Nanobody edits against a carboxypeptidase regulatory-like domain-containing protein

The target is a carboxypeptidase regulatory-like domain-containing protein from Betaproteobacteria.

Target sequence, possibly a single domain: MIAAAIAASSLALSLNAFATPASHLPPIHRQGEVSYLSGGVGLSESDAIRHVAKAYPLELEFVLKAKPKAEYLANVKVQIKNAHDKTMLKTTATGPFLLAKLPAGKYTVIANREGMVRHRQVEIAASGHRRVVFEWTS

Starting nanobody, numbered sequentially rather than by an antibody scheme: QVQLQESGGGLVQAGGSLRLSCAASGTIFGISIMGWYRQAPGKERELVAGINDEGITFYADSVKSRFTISRDNAKNTVYLQMNSLKPEDTAVYYCAAVKSGRIYYDYWGQGTQVTVSS

Folding the sequences together gives this model.
């Protein structure tokens, strides 16, 4: 009979061995006049994105309204079109967040999750921050 | 300083279930996200599940629908309910926490072994 070989030892040592002093942002990409990053899979990456989001004109979040708690979604296809219906960005969000820097103007943001499409009109000012949350129910 | 104490690991047959717990203590104010990573021998540490201070969860694809993360704010404890366990779930499971602020801190528990026999 193997009693629980409880590793009830060495508390202090283990805590320090795994602490890290830094978190990570995902890489920044560029399509034409739009620079963006996407990610937030992982505790540190998610926190890092949330901290810098206010420095971006546009923040997109993708959420499933599940019970009992909402769940972040990844792999949402994103398209951003300007007022002249020109595509400014077309990418797949690699995590539940997408932060974008783009010129001031009016835009249509299109989020496609597995064929379930959402549209949001947004106006981007020369300064400031706009947060858009896309929600799906299933 | 945040201390994370894991419990609930052990040996289980494939198809079985385990529930991991991670209690946070110390200077816990400002923890923005808690969650679980795992590392099998010879492999890189990988995210399993997380839950943020708004209660929104996220999961690795490999555990989606089988694992459920939850949080008891009164006890400063997060749980990982692991159902339908497979031998590939065998790993050391680490609780992790990120404290919100301008200095990005990651805190880690010492790990709890989960072994799933076939």
């Amino acid at each position: 009979m193997i009693a629980a070989a409880i590793a009830a030892s060495s508390l202090a040592l283990s805590l320090n061995a795994f602490a890290t002093p830094a978190s990570h942002l995902p890489p920044i990409h560029r399509q034409g006049e739009v620079s963006y990053l996407s990610g937030g899979v992982g505790l540190s990456e998610s926190d890092a994105i949330r901290h810098v989001a206010k420095a971006y004109p546009l923040e997109l979040e993708f959420v499933l309204k599940a019970k009992p708690k909402a769940e972040y979604l990844a792999n949402v296809k994103v398209q951003i079109k300007n007022a002249h219906d020109k595509t400014m960005l077309k990418t797949t969000a690699t995590g539940p967040f997408l932060l974008a820097k783009l010129p001031a103007g009016k835009y249509t943001v299109i989020a496609n999750r597995e064929g379930m499409v959402r549209h949001r009109q947004v106006e981007i000012a020369a300064s400031g921050h706009r947060r858009v949350v896309f929600e799906w129910t299933s | 300083q945040v201390q994370l104490q894991e419990s609930g690991g052990g040996l289980v047959q494939a198809g079985g279930s385990l529930r991991l717990s991670c209690a946070a203590s110390g200077t816990i104010f400002g923890i923005s996200i808690m969650g679980w990573y795992r590392q099998a021998p010879g492999k890189e540490r990988e995210l399993v599940a997380g839950i943020n201070d708004e209660g929104i969860t996220f999961y690795a694809d490999s555990v989606k629908s089988r694992f459920t993360i939850s949080r008891d704010n009164a006890k400063n404890t997060v749980y990982l309910q692991m159902n339908s366990l497979k031998p590939e779930d065998t790993a050391v499971y680490y609780c992790a926490a990120v404290k919100s602020g301008r200095i990005y801190y990651d805190y880690w528990g010492q790990g709890t072994q989960v072994t799933v026999s076939s």

All structures and binding changes here are computed predictions, unconfirmed by measurement.

Step 1. The binder takes two edits in CDR3: serine 100 to arginine and tyrosine 104 to histidine. Ser100 grazes target Asp47, while Tyr104 rests against target Ala22 and His51. The predicted binding verdict for the pair: worsened. The variant has no reliable placement on the target, so its contacts are unknown and neither edit can be singled out. The starting design remains the baseline.

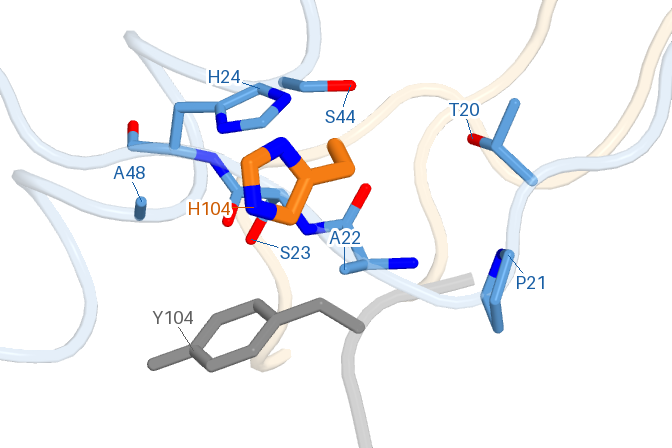
Tyrosine 104 to histidine, overlaid on the baseline pose near target Pro21, Ala22 and Ser44, with the old side chain gray, the new one orange and target residues blue. In every panel, a dashed line is a polar contact in that particular model; the text goes by what most predictions agree on, which may be fewer bonds.

Step 2. Isoleucine 51 to arginine in CDR2 is paired with glycine 101 to alanine in CDR3. Ile51 lies against target Lys69, and Gly101 just reaches target His51. Per the model, the pair probably lowers affinity, and it is dropped. No dependable pose emerges. Arginine may be repelled by the positive Lys69, but the alanine could also be responsible.

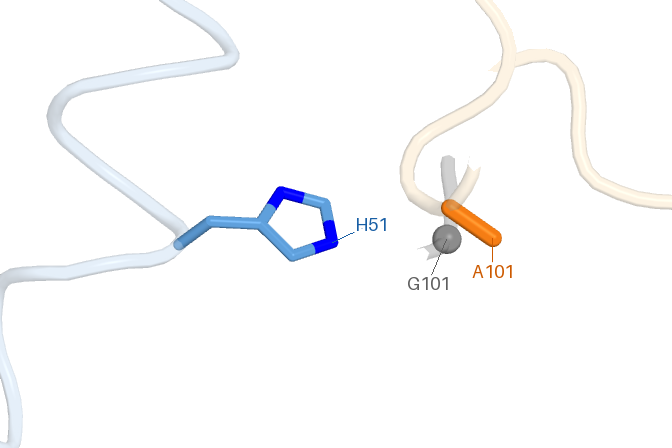
Glycine 101 to alanine, overlaid on the baseline pose beside target His51.

Step 3. The edit is serine 32 to glycine in CDR1, where the serine hydrogen-bonds to target Asp47. Applied to this binder, it is predicted to be detrimental to binding, so Ser32 stays. The binding arrangement becomes uncertain. Glycine has no hydroxyl to offer Asp47 and makes the loop more flexible, either of which could explain the loss.

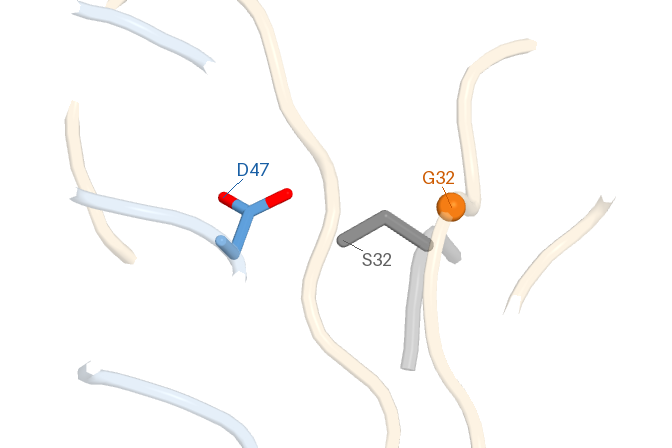
Serine 32 to glycine, with target Asp47.

Step 4. Alanine 97 to isoleucine enlarges a residue at the base of CDR3 that has no consistent target contact. The computed verdict is a loss, and the baseline stands. The variant cannot be placed with confidence. Contacts do not explain this result, though a branched side chain might disturb the binder's own packing.

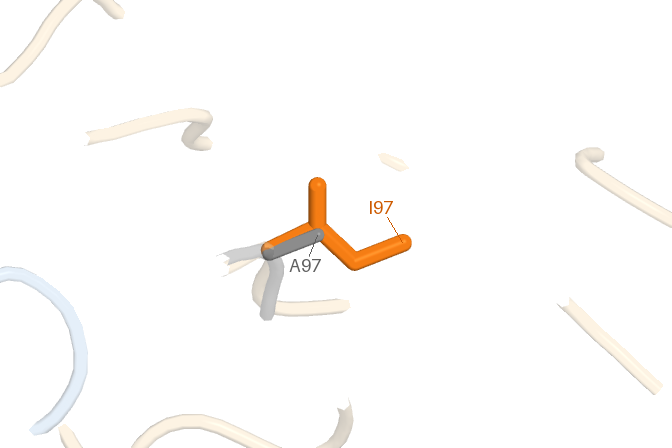
Alanine 97 to isoleucine, overlaid on the baseline pose, with no target residue near enough to draw.

Step 5. Phenylalanine 58 to tyrosine adds a hydroxyl to a CDR2 ring that sits against target Gly42, Leu43 and Tyr72. Predicted binding improves, and this variant becomes the baseline. The binder shifts on the target: Tyr58 meets target Val41 and Tyr72, and binder Leu47 gains contact with target Leu43. The benefit probably comes from this reseating against hydrophobic residues, since no hydrogen bond is seen for the new hydroxyl.

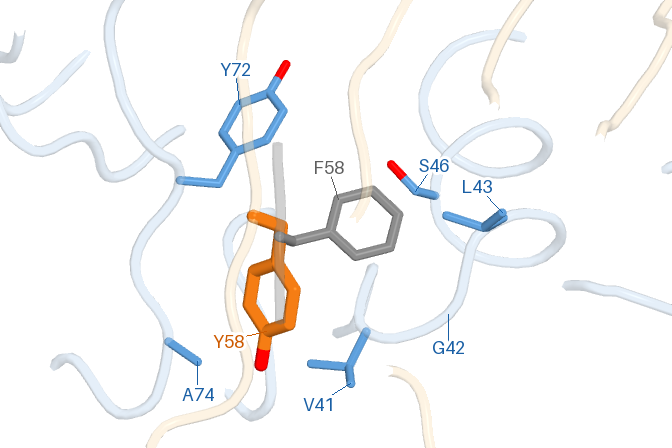
Phenylalanine 58 to tyrosine, among target Val41, Gly42, Leu43 and Tyr72.

Step 6. Aspartate 53 to tyrosine replaces a CDR2 residue that forms a salt bridge with target Arg50. Per the model, the edit probably lowers affinity sharply, and it is discarded. No trustworthy pose remains. The likely cost is the charge pairing, which a bulky neutral ring cannot supply.

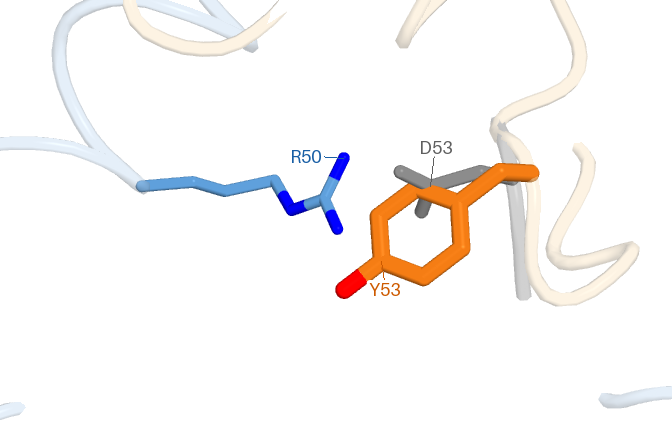
Aspartate 53 to tyrosine, overlaid on the baseline pose beside target Arg50.

Step 7. The edit is tyrosine 104 to arginine. In the current baseline, this CDR3 ring touches target Pro21, Asp47, Ala48 and His51. Applied to this binder, the edit is predicted to be strongly detrimental to binding, and the baseline is unchanged. The placement is too uncertain to show what arginine touches. Giving up the ring's packing may be costly in this particular sequence, even with an acidic target residue nearby.

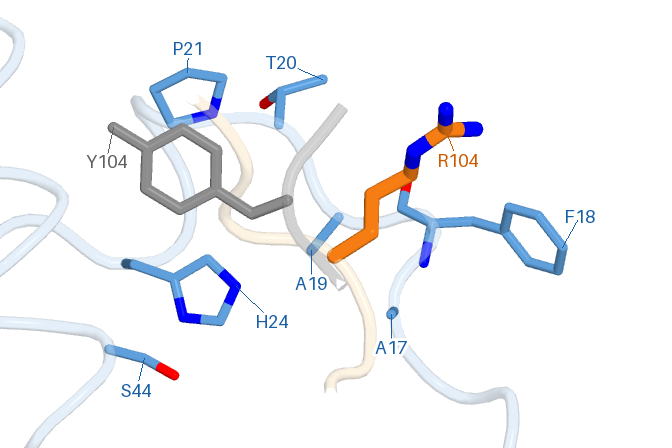
Tyrosine 104 to arginine, overlaid on the baseline pose near target Ala19, Thr20, Pro21 and Ser44.

Step 8. Glycine 35 to aspartate adds a charged side chain at the end of CDR1, where the glycine brushes target Leu43. The computed verdict is a large loss, so Gly35 is retained. The model settles on no clear complex. A carboxylate beside leucine would probably be crowded and lose its surrounding water without gaining a charged partner.

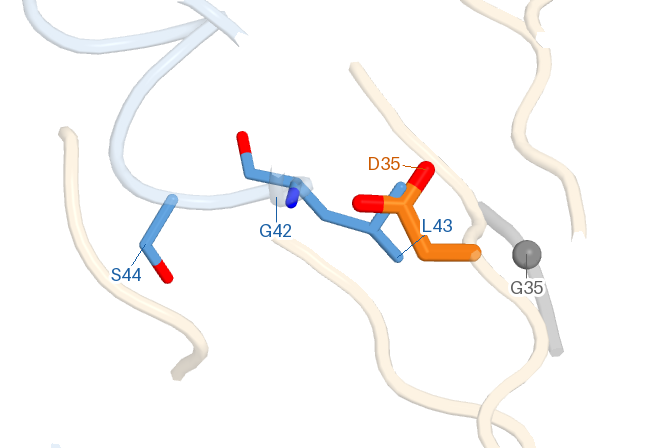
Glycine 35 to aspartate, overlaid on the baseline pose by target Gly42, Leu43 and Ser44.

Step 9. Isoleucine 33 to tryptophan enlarges a CDR1 residue that leans on target Leu43. The predicted binding verdict: much worsened, and Ile33 stays. The variant lacks a reliable pose. Both side chains are hydrophobic, so shape is the likelier problem, with the broad indole unable to fit where isoleucine does.

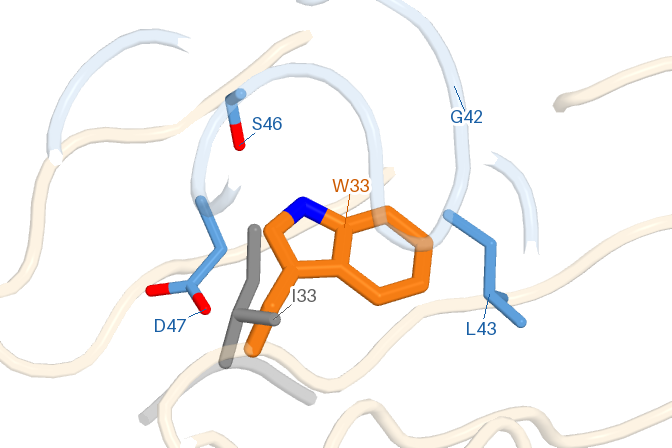
Isoleucine 33 to tryptophan, with target Gly42, Leu43, Ser46 and Asp47.

Step 10. Valine 98 to arginine alters a CDR3 residue nestled against target Leu43, Ser44 and Asp47. Per the model, affinity probably falls steeply, and the edit is dropped. No new contacts can be assigned with confidence. Arginine could in principle pair with Asp47, but its long, charged side chain seems ill suited to a compact site beside Leu43.

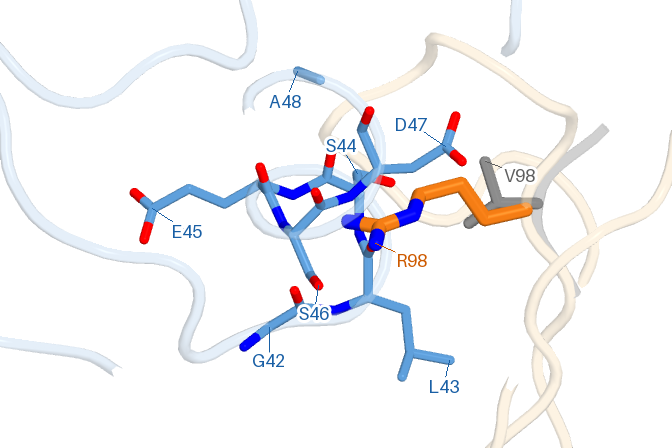
Valine 98 to arginine, overlaid on the baseline pose near target Leu43, Ser44 and Asp47.

Step 11. CDR2 receives glycine 55 to tyrosine and threonine 57 to isoleucine. Gly55 lightly touches target Lys69 and Ala70, and the Thr57 backbone hydrogen-bonds to the backbones of target Ala70 and Tyr72. Together the edits are predicted to be roughly neutral for binding, and neither is kept. Both new side chains lie against Lys69 and the backbone bonds persist, but binder Tyr58 loses contact with target Tyr72. The added and lost packing may cancel out.

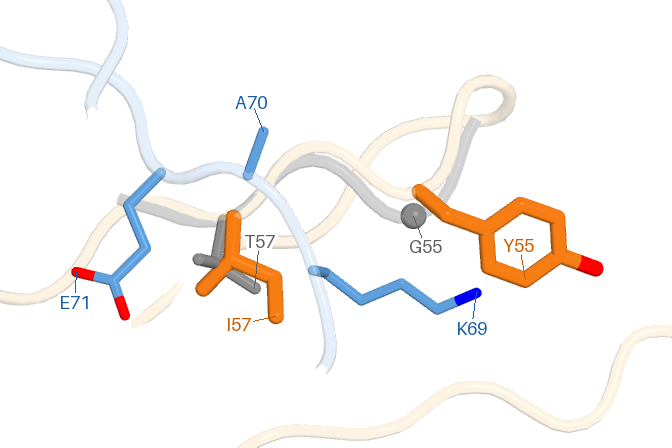
Glycine 55 to tyrosine and threonine 57 to isoleucine, with target Lys69, Ala70 and Glu71.

Step 12. Glycine 50 to proline in CDR2 comes with isoleucine 103 to leucine in CDR3. Gly50 skims target Leu43, while Ile103 has no persistent target contact. The computed verdict is a large loss, and both edits are discarded. The binder's position is left unresolved. Proline could distort the strand near Leu43, although its effect cannot be separated from that of the other edit.

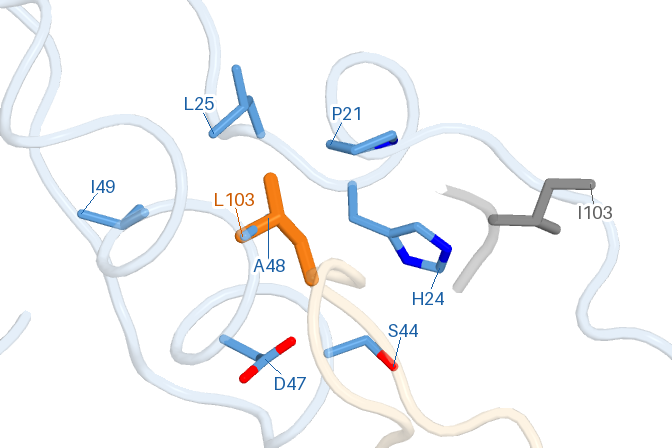
Isoleucine 103 to leucine, overlaid on the baseline pose near target Pro21, His24, Asp47 and Ala48.

Step 13. Serine 32 to aspartate puts an acid in place of the CDR1 serine that hydrogen-bonds to target Asp47. Predicted binding worsens, so the baseline holds. Asp32 still touches Asp47, but the hydrogen bond gives way to two neighbouring negative charges, and binder Tyr58 loses contact with target Tyr72. Repulsion plausibly adds to the cost of losing serine's fit.

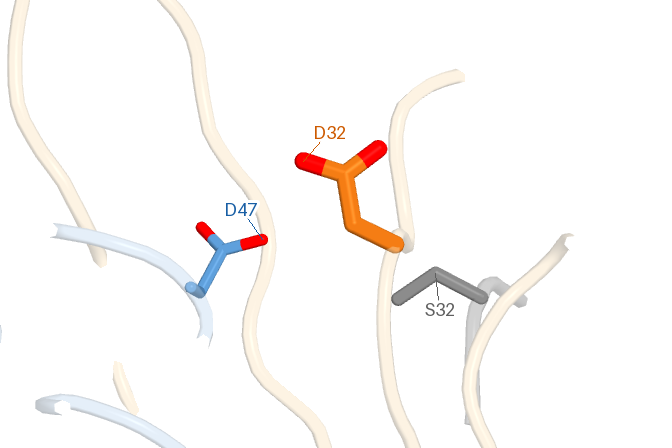
Serine 32 to aspartate, with target Asp47.

Step 14. The edit is serine 100 to aspartate in CDR3. In the current baseline, Ser100 hydrogen-bonds to target Asp47. Applied to this binder, the edit is predicted to be highly detrimental to binding and is not kept. No convincing pose is found. Exchanging a hydrogen-bond donor for a negative charge probably turns an attraction to Asp47 into repulsion.

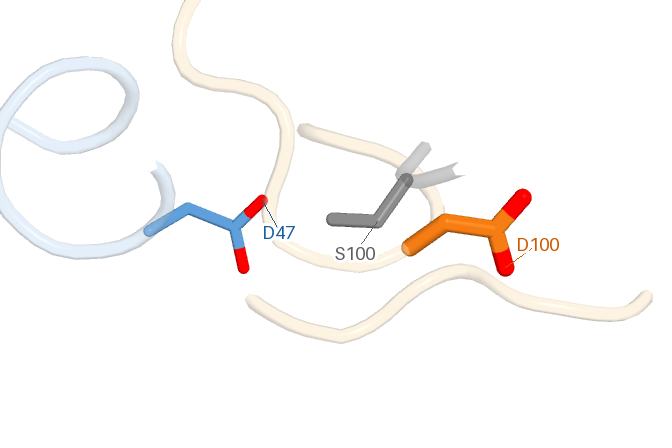
Serine 100 to aspartate, overlaid on the baseline pose beside target Asp47.

Step 15. Tyrosine 105 to tryptophan enlarges a CDR3 aromatic that has no stable target contact in the baseline. The computed verdict is a large loss, and Tyr105 stays. The variant has no dependable placement, and the known contacts do not account for the drop.

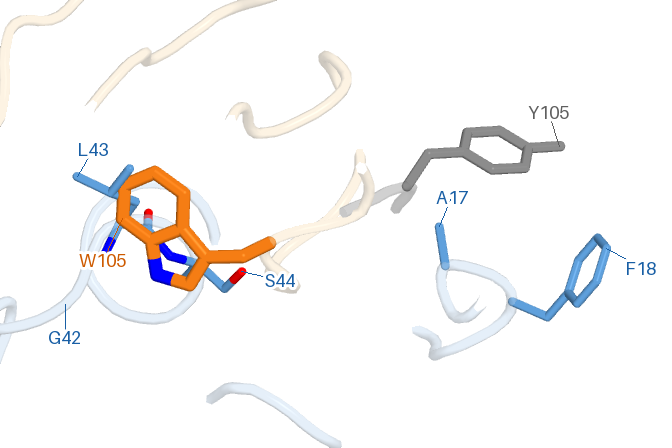
Tyrosine 105 to tryptophan, overlaid on the baseline pose near target Phe18, Leu43 and Ser44.

Step 16. The binder takes threonine 57 to valine together with tyrosine 104 to arginine. Thr57 pairs backbone to backbone with target Ala70 and Tyr72, and Tyr104 rests on target Pro21, Asp47, Ala48 and His51. The predicted binding verdict: much improved, and both edits enter the baseline. Val57 keeps the backbone bonds and adds packing against target Lys69 and Glu71. Arg104 forms a salt bridge with target Asp47 and a backbone hydrogen bond with target Ala22, lying against both and against Ala48. The same arginine alone does badly on the same baseline in step 7, so Val57 makes the difference between those variants. It may steady CDR2 enough for Arg104 to settle on Asp47. Valine is not tested alone, however, so arginine's share of the gain is unknown.

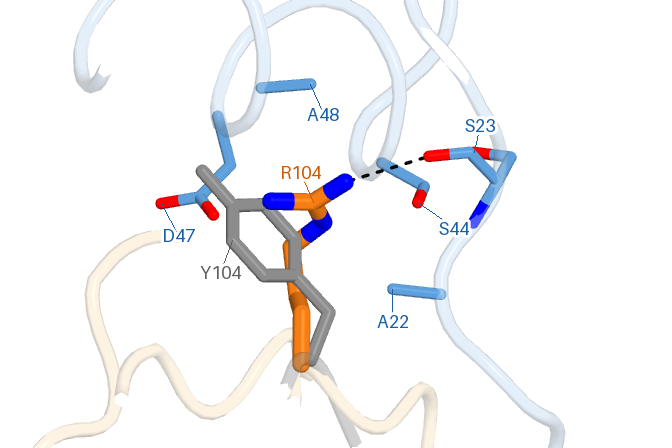
Tyrosine 104 to arginine, with the old binder overlaid on the new pose near target Ala22, Asp47 and Ala48.

Step 17. Serine 32 to asparagine lengthens the CDR1 side chain that hydrogen-bonds to target Asp47. Per the model, this probably lowers affinity greatly, and Ser32 is retained. Asn32 still bonds to Asp47, but the surrounding packing changes. Binder Ile33 gains target Asp47, binder Val98 loses target Ser44, and binder Arg104 trades target Ala48 for Pro21. These shifts do not clearly explain so large a loss, but they suggest that serine's small size matters along with its hydrogen bond.

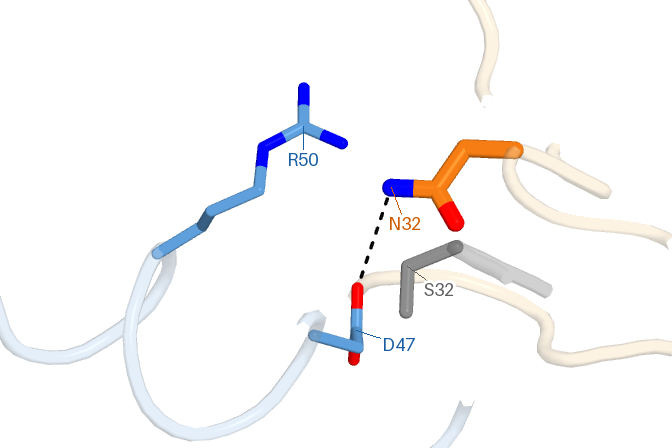
Serine 32 to asparagine, with target Asp47 and Arg50.

Step 18. Glycine 55 to aspartate adds an acid at a CDR2 position in faint contact with target Lys69 and Ala70. Applied to this binder, the edit is predicted to be beneficial for binding, and it joins the baseline. Asp55 lies against Lys69 and forms a salt bridge with it. Complementary charge is the likely reason, at a position that appears to have room for a side chain.

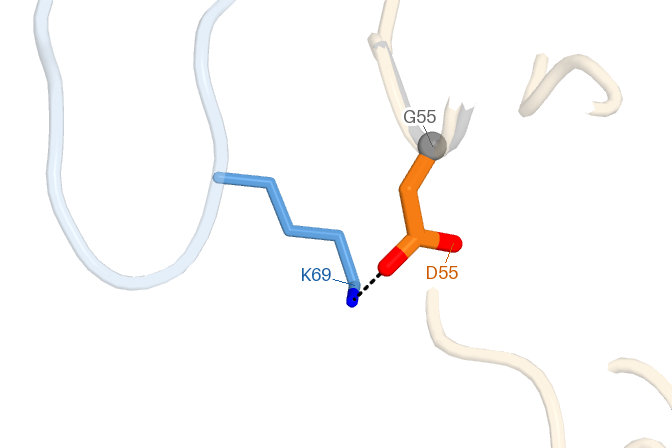
Glycine 55 to aspartate, with target Lys69.

The best design overall is the baseline after step 18, with predicted binding far better than that of the start. It carries glycine 55 to aspartate, threonine 57 to valine, phenylalanine 58 to tyrosine and tyrosine 104 to arginine, and its interface is modelled with confidence.

Final sequence: QVQLQESGGGLVQAGGSLRLSCAASGTIFGISIMGWYRQAPGKERELVAGINDEDIVYYADSVKSRFTISRDNAKNTVYLQMNSLKPEDTAVYYCAAVKSGRIRYDYWGQGTQVTVSS

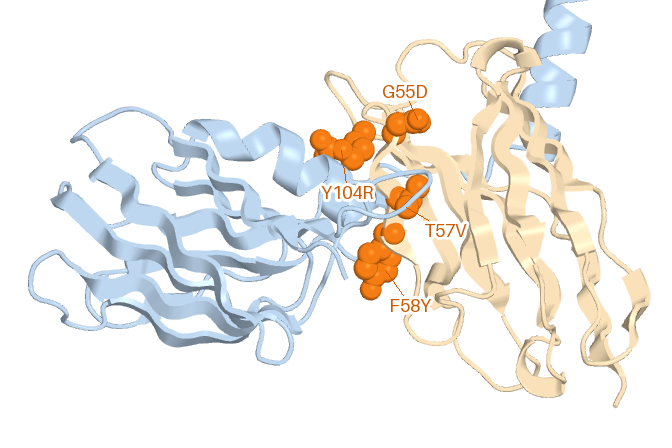
The whole final complex, with the target pale blue, the binder pale orange and the side chains that differ from the start as orange spheres.

Around target Leu43 and Val41, the predictions favor a closely fitted hydrophobic surface. Binder Ile33, Tyr37, Leu47 and Val98 surround Leu43, while binder Tyr58, preferred over phenylalanine, spans target Val41 and Tyr72. At target Asp47, they favor small hydroxyl donors at binder positions 32 and 100, joined by Arg104 when Val57 is present.

Along the target loop from Lys69 to Tyr72, the favored binder pairs its backbone at position 57, packs with Ile51, Ile56, Val57 and Tyr59, and hydrogen-bonds through Asn52. Acids suit the positions facing positive target residues, with Asp53 opposite Arg50 and Asp55 opposite Lys69. In the final model, binder residues 104 to 107 also run along target Ala19 to Ala22, contributing backbone hydrogen bonds and tyrosine packing.

The predictions disfavor added bulk or charge beside target Leu43, acids facing target Asp47, giving up the salt bridge to target Arg50, and every tested replacement for binder Ser32. They also disfavor the larger residues tried at binder positions 97 and 105, even though neither position has a steady target contact when edited.